User: My target is PurS, a subunit of phosphoribosylformylglycinamidine synthase, and my binder is an antibody Fv.

Target: MGRGTVCVYLKEGMHDPEGEKIKEALCLLGFNNITKVRVGKLYQIELEEATSNAITAACEALLVNPVIERYEILEIEE

Starting design: VH: EVKLHQSGAELVNPGASVKISCKAPGYFFIRYTIEWVKQRPGHGLEWIGEIKIKKGKTNYNEKFKDKATFTADTSSNTAYMQLSSLTSDDSAVYYCAKSYQYYWGQGTTVTVSS VL: DIELTQSPSSMYASLGERVTITCKASQDIDNDLNWFQQKPGKSPKTLIYHADILEDGVPSRFSGSGSGQDYSLIISSLEFEDMGIYYCLQDYSIPLTFGGGTKLELK

The predicted pose of the binder on its target:
């Protein structure tokens, strides 16, 4: 069993409404020195044959919206 | 975007050792694989080897297994390559890079004096 | 060890010209092929990974194609800043190996 670890981020310049909502909530809780929050996803994918091609294929097929997001493959454990 | 910062140029005597550093962003350093690459005029790019930071697992190109040693310090998010028993053939620019989508350091020039 | 043969080793091309650089592997490398650009005095910059995926921030005039043993880097319309040396790299198996490079010069 292998594992791939991928981070998915909004592209630079893309509006992050979840991050803004979280920043606003933290400010209401007293964290007034927070100026920005950006939210992303981390996927850990377990599969029988962990290869760069398999992980990239999953990212391109579903996990990453290429219009608004980019991804970074962090680790592939075969 | 991942930025790798390498240590500065080295002028060293034959037979000496040098240790090149490669500092990475701390967010995911523990998960990175750091590749080390040599470039000399007329030799193109040569893969020296790699270190998988999490467990410290190393893979060396057979050509460099007695020349290069990889280490890492997770508290400083820094990978290291030590080159030993330096000769004129070791004069080159050395790069580190993060694997899979290959974000490169700026390079470290090593010059072995006569 | 997997050998990568780049062609041509050097070339001249005009602005606006379509440029194709090839990289042939000594065995099937299952699209584990990457393309880099290196300008004089600079570190390599990743253009393409996994044979045909454009790195974020790289101009869309660059593309990669190929499979199995035969891969290509394509510049659809050459620009001044594209001068430099282009390398392919396979990361299918260790030791990782580079192509010999292709020097691209403007006419």
């Amino acid at each position: 069993m292998g594992r791939g670890t991928v981070c998915v981020y909004l592209k630079e310049g893309m509006h992050d409404p979840e991050g803004e909502k979280i920043k606003e909530a933290l400010c209401l809780l007293g964290f007034n020195n927070i100026t920005k929050v950006r939210v992303g996803k981390l996927y850990q994918i377990e599969l029988e044959e962990a290869t760069s091609n398999a992980i990239t294929a999953a990212c391109e097929a579903l996990l990453v919206n290429p219009v608004i997001e980019r991804y970074e493959i962090l680790e592939i454990e075969e | 975007e991942v930025k790798l910062h390498q240590s500065g140029a080295e002028l060293v005597n034959p037979g000496a050792s040098v240790k090149i550093s490669c500092k990475a962003p701390g967010y995911f350093f523990i998960r990175y694989t750091i590749e080390w690459v040599k470039q000399r005029p007329g030799h193109g790019l040569e893969w020296i080897g790699e270190i998988k930071i999490k467990k410290g697992k190393t893979n060396y190109n057979e050509k460099f297994k007695d020349k290069a040693t990889f280490t890492a310090d997770t508290s400083s998010n820094t990978a290291y390559m030590q080159l030993s028993s330096l000769t004129s053939d070791d004069s080159a620019v050395y790069y580190c890079a993060k694997s899979y989508q290959y974000y490169w350091g700026q390079g470290t020039t090593v010059t072995v004096s006569s | 060890d997997i050998e990568l043969t780049q062609s041509p080793s050097s070339m001249y091309a005009s602005l606006g010209e379509r440029v194709t650089i090839t990289c042939k592997a000594s065995q099937d490398i299952d699209n584990d092929l990457n393309w880099f650009q290196q300008k004089p005095g600079k570190s390599p910059k990743t253009l393409i990974y996994h044979a045909d995926i454009l790195e974020d921030g790289v101009p869309s005039r660059f593309s990669g194609s190929g499979s199995g043993q035969d891969y290509s880097l394509i510049i659809s319309s050459l620009e001044f800043e594209d001068m430099g040396i282009y390398y392919c790299l396979q990361d299918y198996s260790i030791p990782l190996t580079f192509g010999g490079g292709t020097k691209l010069e403007l006419k």

What is the site like?

Advisor: It spans strands, neighbouring loops and a helix, mixing hydrophobic and charged side chains. Every structure and binding outcome here is a computational estimate, with nothing measured. H: and L: mark the binder's heavy and light chains, and target residues have no prefix. Numbering is sequential along each chain.

User: What would you expect H:Y32I, H:Y103F and L:Y49F to do to binding strength?

Advisor: Probably nothing. Neither this candidate nor the start can be placed reliably on the target, so contacts offer no explanation. The start remains the working design.

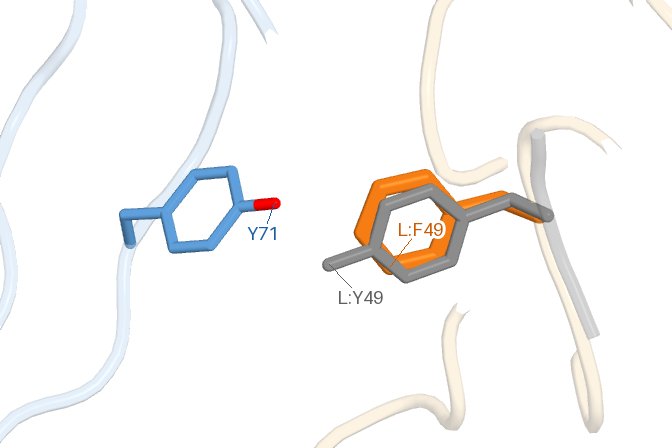
L:Y49F is shown with target Tyr71, the old side chain in gray, the new in orange and the target in blue. Throughout, dashed lines are the polar contacts of just the one model drawn; a bond that most other predictions lack is treated as absent in the text.

User: Would H:Y100A help the binder engage?

Advisor: No, it is predicted to hinder engagement. Alanine removes an aromatic ring from CDR-H3, but without a dependable pose, that ring's role is unclear. H:Tyr100 stays.

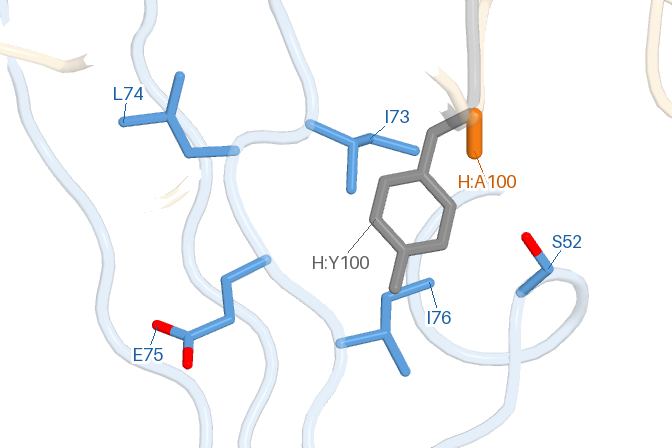
H:Y100A is shown with target Ile73, Glu75 and Ile76.

User: Does pairing H:Y100A with L:D56M make the association less stable?

Advisor: Yes, predicted stability falls. Replacing an acid with methionine in CDR-L2 does not rescue the alanine, and the pose remains uncertain. Neither mutation is kept.

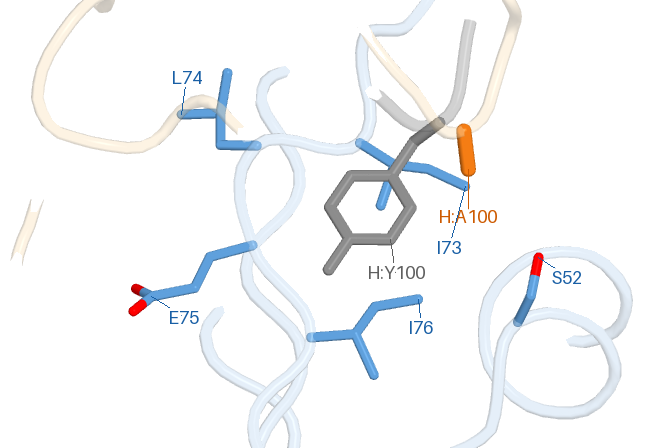
H:Y100A appears with target Ser52 and Ile73 through Ile76.

User: What would H:R31L do to binding?

Advisor: Probably strengthen it. A credible pose emerges, with H:Leu31 in CDR-H1 resting against Leu74 and Glu75. A compact hydrophobic side chain plausibly suits Leu74 better than a long, charged arginine. This becomes the working design.

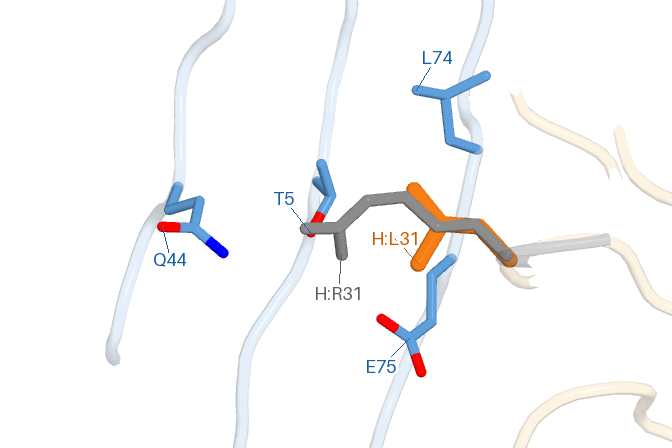
H:R31L is shown with target Leu74 and Glu75.

User: Would you expect H:Y32F, H:Q101E and H:Y103K to help engagement?

Advisor: No, they should hinder it severely. In the working design, H:Tyr32 grazes Glu72 and Leu74, H:Gln101 hydrogen-bonds to the backbone of Tyr71 and Ile73, and H:Tyr103 lies against Glu72. The candidate has no reliable pose and is dropped. Glutamate lacks glutamine's hydrogen-bond donor and brings negative charge near Glu72, which may contribute.

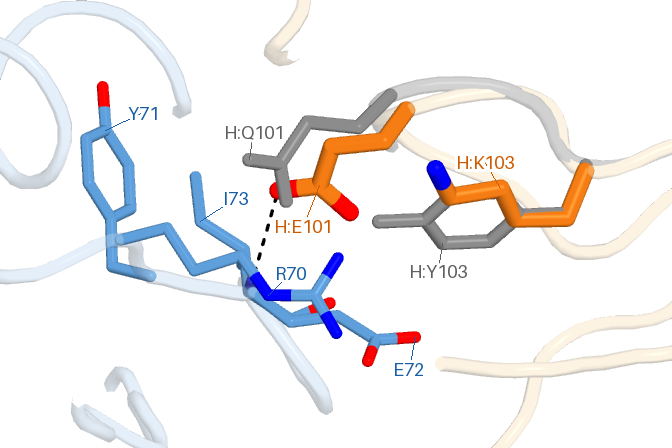
H:Q101E and H:Y103K are shown with target Arg70 through Ile73.

User: Do H:K54R, H:Y100P and L:I94T destabilize the association?

Advisor: Yes, the modelled association is far less stable, with no clear pose. Beforehand, H:Lys54 in CDR-H2 forms salt bridges with Glu75 and Glu77, and H:Tyr100 sits against Ile73, Glu75 and Ile76. L:Ile94 in CDR-L3 has no consistent contact. Proline may remove that packing and distort CDR-H3, though its effect is not isolated. The working design stands.

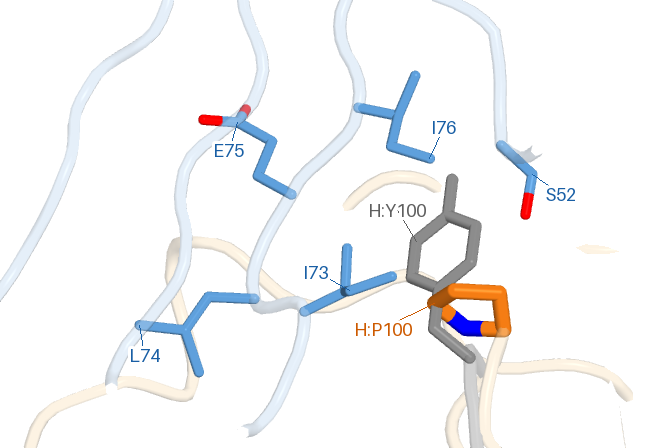
H:Y100P is shown with target Ile73, Glu75 and Ile76.

User: How would H:F28W, H:K54Y and H:Y100R affect binding strength?

Advisor: They probably increase it, and the pose shifts. H:Phe28 in CDR-H1 lies against Cys7, Leu42 and Leu74, whereas the broader H:Trp28 covers Tyr9, Arg38 and Val39. H:Tyr54 trades the salt bridges for contact with Leu74 and a hydrogen bond to Glu75. H:Arg100 replaces tyrosine's packing with hydrogen bonds to Thr56 and Tyr71.

Elsewhere, H:Tyr27 gains Glu12 and Arg38, H:Leu31 exchanges Glu75 for Cys7, and H:Lys98 loses its packing against Glu72 and its bond to the Ile73 backbone. All three mutations carry forward, with no way to divide the credit.

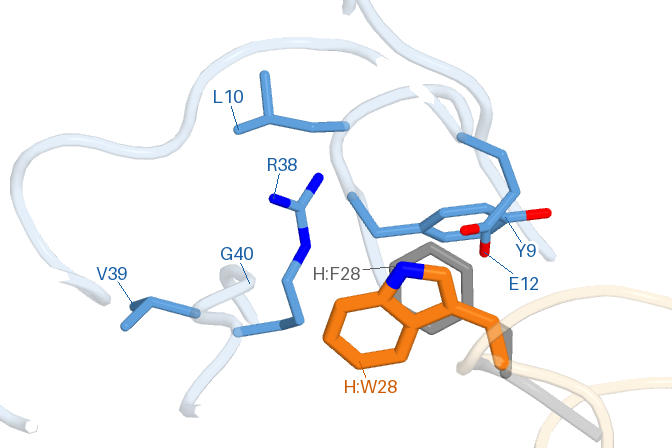
H:F28W is shown with target Tyr9, Arg38 and Val39, the old binder overlaid on the new pose.

User: Would H:Y32W and L:N31Y help the binder engage?

Advisor: Yes, they should help. H:Trp32 keeps tyrosine's contact with Glu72 and adds a hydrogen bond to Tyr9. In CDR-L1, L:Tyr31 settles against Asn53, which asparagine only brushes, while L:Asp30 loses its contact there. The larger rings may bridge gaps at both places. Both join the working design.

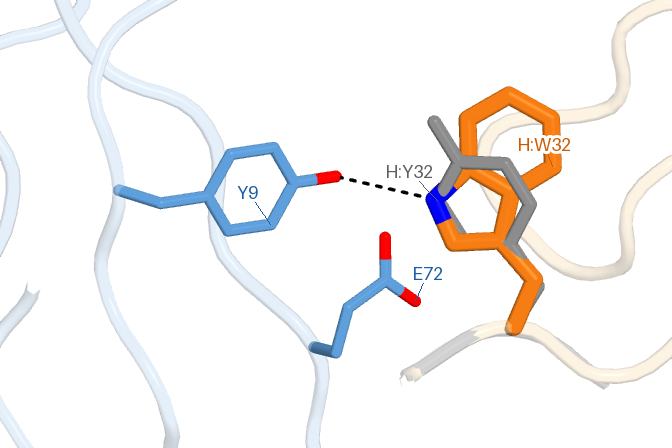
H:Y32W is shown with target Tyr9 and Glu72.

User: Do H:G26A, H:Y103F and L:D52N make the association less stable?

Advisor: No, it is predicted to become more stable. H:Ala26, a methyl larger than glycine, turns a glancing contact with Glu12 into packing. H:Phe103 stays against Arg70 but gives up tyrosine's hydrogen bond. Neither L:Asp52 nor L:Asn52 contacts the target steadily. H:Trp28 also reaches Gly40, while L:Asp56 loses a salt bridge to Arg70. Closer packing may outweigh the polar losses, and all three mutations are kept.

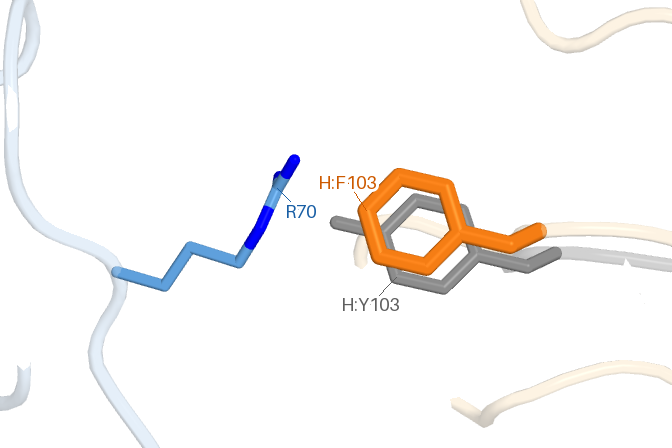
H:Y103F is shown with target Arg70.

User: What do you expect H:A26G, H:Y27Q and H:R100K to do to binding?

Advisor: Probably weaken it. H:Gly26 only skims Glu12, H:Gln27 keeps Arg38 but loses Lys36, and H:Trp28 loses Gly40. H:Lys100 merely brushes Ser52 and Glu72, perhaps lacking the reach for arginine's hydrogen bonds to Thr56 and Tyr71. Any of these losses could matter, and the candidate is set aside.

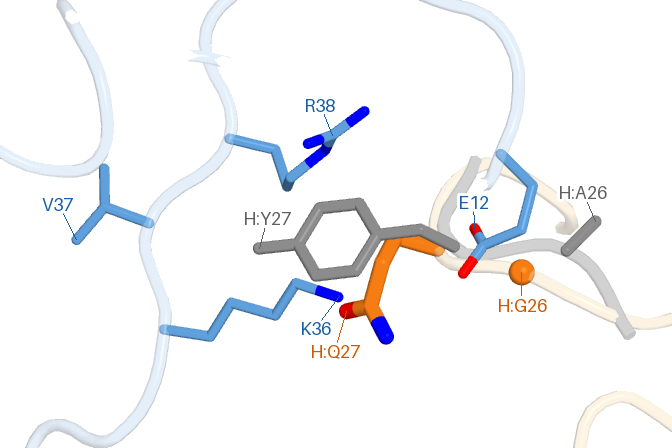
H:Y27Q and H:A26G are shown with target Glu12, Lys36 and Arg38.

User: Would H:W28F, H:Y54R and H:R100P aid engagement?

Advisor: No, they are expected to impair it greatly, and no trustworthy pose remains. They remove the broad ring over Tyr9 and Arg38 through Gly40, the tyrosine bonded to Glu75, and the arginine bonded to Thr56 and Tyr71. Losing these together is the likely cause. None is kept.

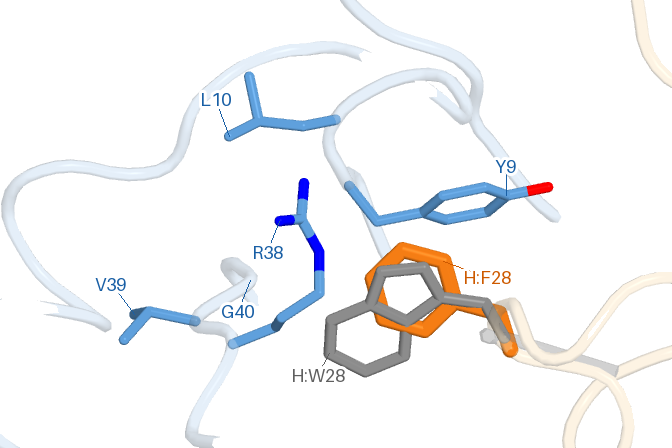
H:W28F is shown with target Tyr9, Arg38 and Val39, the candidate overlaid on the earlier pose.

User: Do H:W32Y, H:Y54R and L:Y31N destabilize the complex?

Advisor: Yes, computed stability drops sharply, and the pose becomes uncertain. The working design, which stays, uses these positions to hydrogen-bond to Tyr9 and Glu75 and to lean on Asn53. Undoing the earlier favorable pair probably costs something. Arginine could in principle pair with Glu75, but its own effect is not separable here.

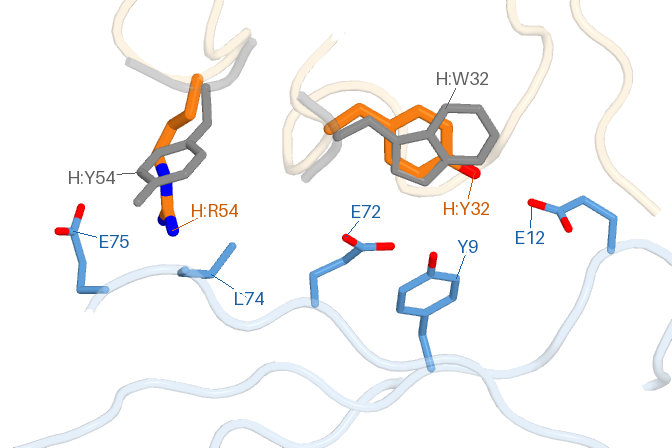
H:W32Y and H:Y54R are shown with target Tyr9, Glu72 and Glu75, the candidate overlaid on the earlier pose.

User: What would H:W28Y and L:H50S do to binding strength?

Advisor: Probably weaken it a great deal. H:Tyr28 keeps Tyr9 but leaves Arg38 through Gly40 for Leu10, Lys11 and Glu12, hydrogen-bonding to their backbone. In CDR-L2, L:His50 bonds to Asn53 and presses against it and Thr56, whereas the small serine scarcely reaches Thr56. The new hydrogen bonds apparently cannot offset the losses, so neither mutation stays.

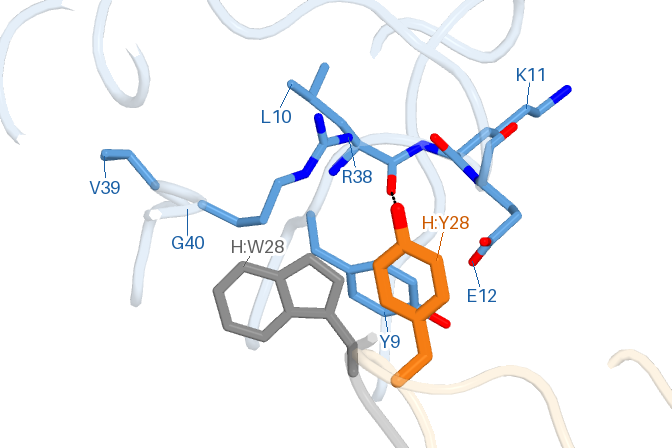
H:W28Y is shown with target Tyr9 through Glu12 and Arg38 through Gly40.

User: Would H:W32M and H:F103D help engagement?

Advisor: No, they should hinder it markedly. H:Met32 loses the hydrogen bond to Tyr9 and only grazes Glu72. H:Asp103 replaces ring packing on Arg70 with a salt bridge, and H:Gln101 gains a hydrogen bond to Arg70, but that arginine now lies near the similarly charged H:Lys98. Lost aromatic contacts and repulsion may outweigh the gains. The working design is unchanged.

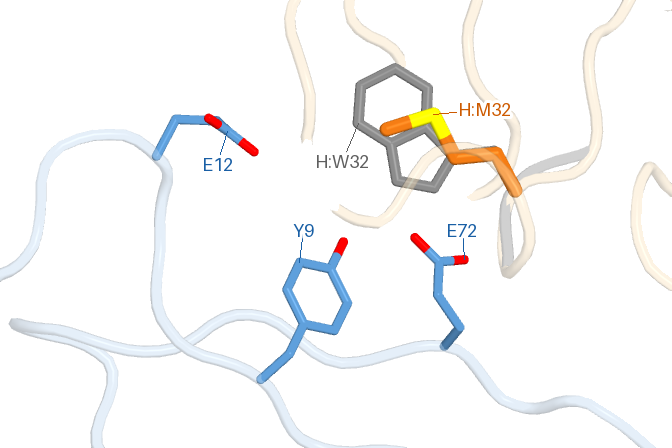
H:W32M is shown with target Tyr9, Glu12 and Glu72.

User: Does L:Y49D make the association less stable?

Advisor: No, predicted stability is about the same. This framework tyrosine only brushes Glu60 and Tyr71, and aspartate makes no lasting contact, suggesting a peripheral position. L:Tyr49 stays.

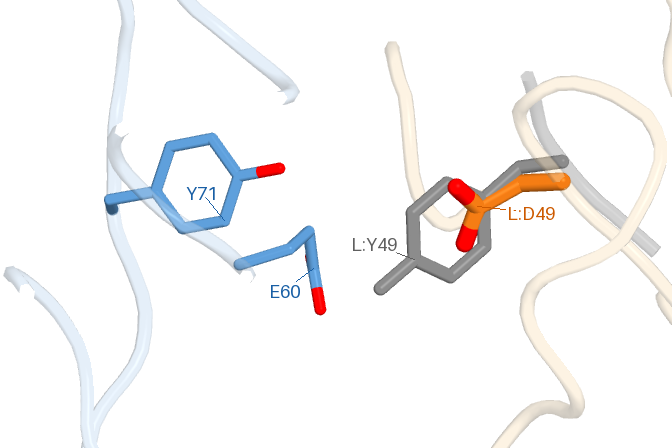
L:Y49D is shown with target Glu60 and Tyr71.

User: Which design is best overall?

Advisor: The one carrying H:G26A, H:F28W, H:R31L, H:Y32W, H:K54Y, H:Y100R, H:Y103F, L:N31Y and L:D52N. Its interface is confidently modelled, and its predicted binding is far better than the start's.

Final design: VH: EVKLHQSGAELVNPGASVKISCKAPAYWFILWTIEWVKQRPGHGLEWIGEIKIYKGKTNYNEKFKDKATFTADTSSNTAYMQLSSLTSDDSAVYYCAKSRQYFWGQGTTVTVSS VL: DIELTQSPSSMYASLGERVTITCKASQDIDYDLNWFQQKPGKSPKTLIYHANILEDGVPSRFSGSGSGQDYSLIISSLEFEDMGIYYCLQDYSIPLTFGGGTKLELK

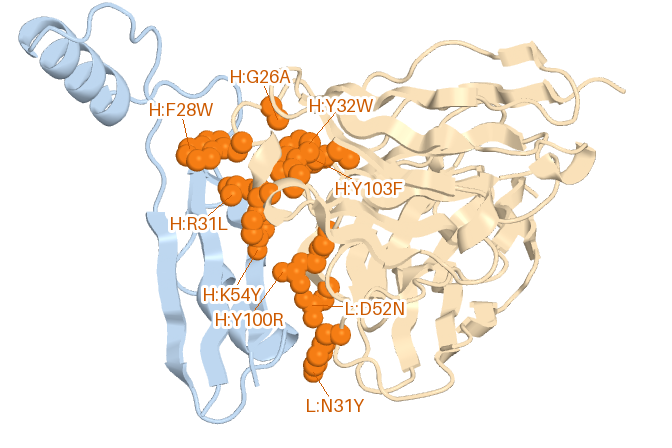
The final complex shows the target in pale blue and the binder in pale orange, with mutated side chains as orange spheres.

User: What does this target want from a binder?

Advisor: The predictions favor a hydrophobic, aromatic CDR-H1. H:Leu31, the only improvement isolated by a single mutation, meets Cys7, Tyr9, Glu72 and Leu74. H:Trp28 covers Tyr9 and Arg38 through Gly40, H:Trp32 bonds to Tyr9, H:Tyr27 meets Lys36 and Arg38, and H:Ala26 meets Glu12.

Around that loop, they favor hydrogen-bond donors, with H:Tyr54 at Glu75 and H:Arg100 at Thr56 and Tyr71. Rings suit Arg70, through H:Phe103, and Asn53, through L:Tyr31 and L:His50. Salt bridges join H:Lys55 to Glu75, H:Lys98 to Glu72 and L:Asp56 to Lys11.

They disfavor alanine at H:100. With less certainty, since these mutations come in groups, they also disfavor proline or lysine there, arginine at H:54, glutamate at H:101, charge at H:103, and smaller replacements for H:Trp28, H:Trp32 or L:His50.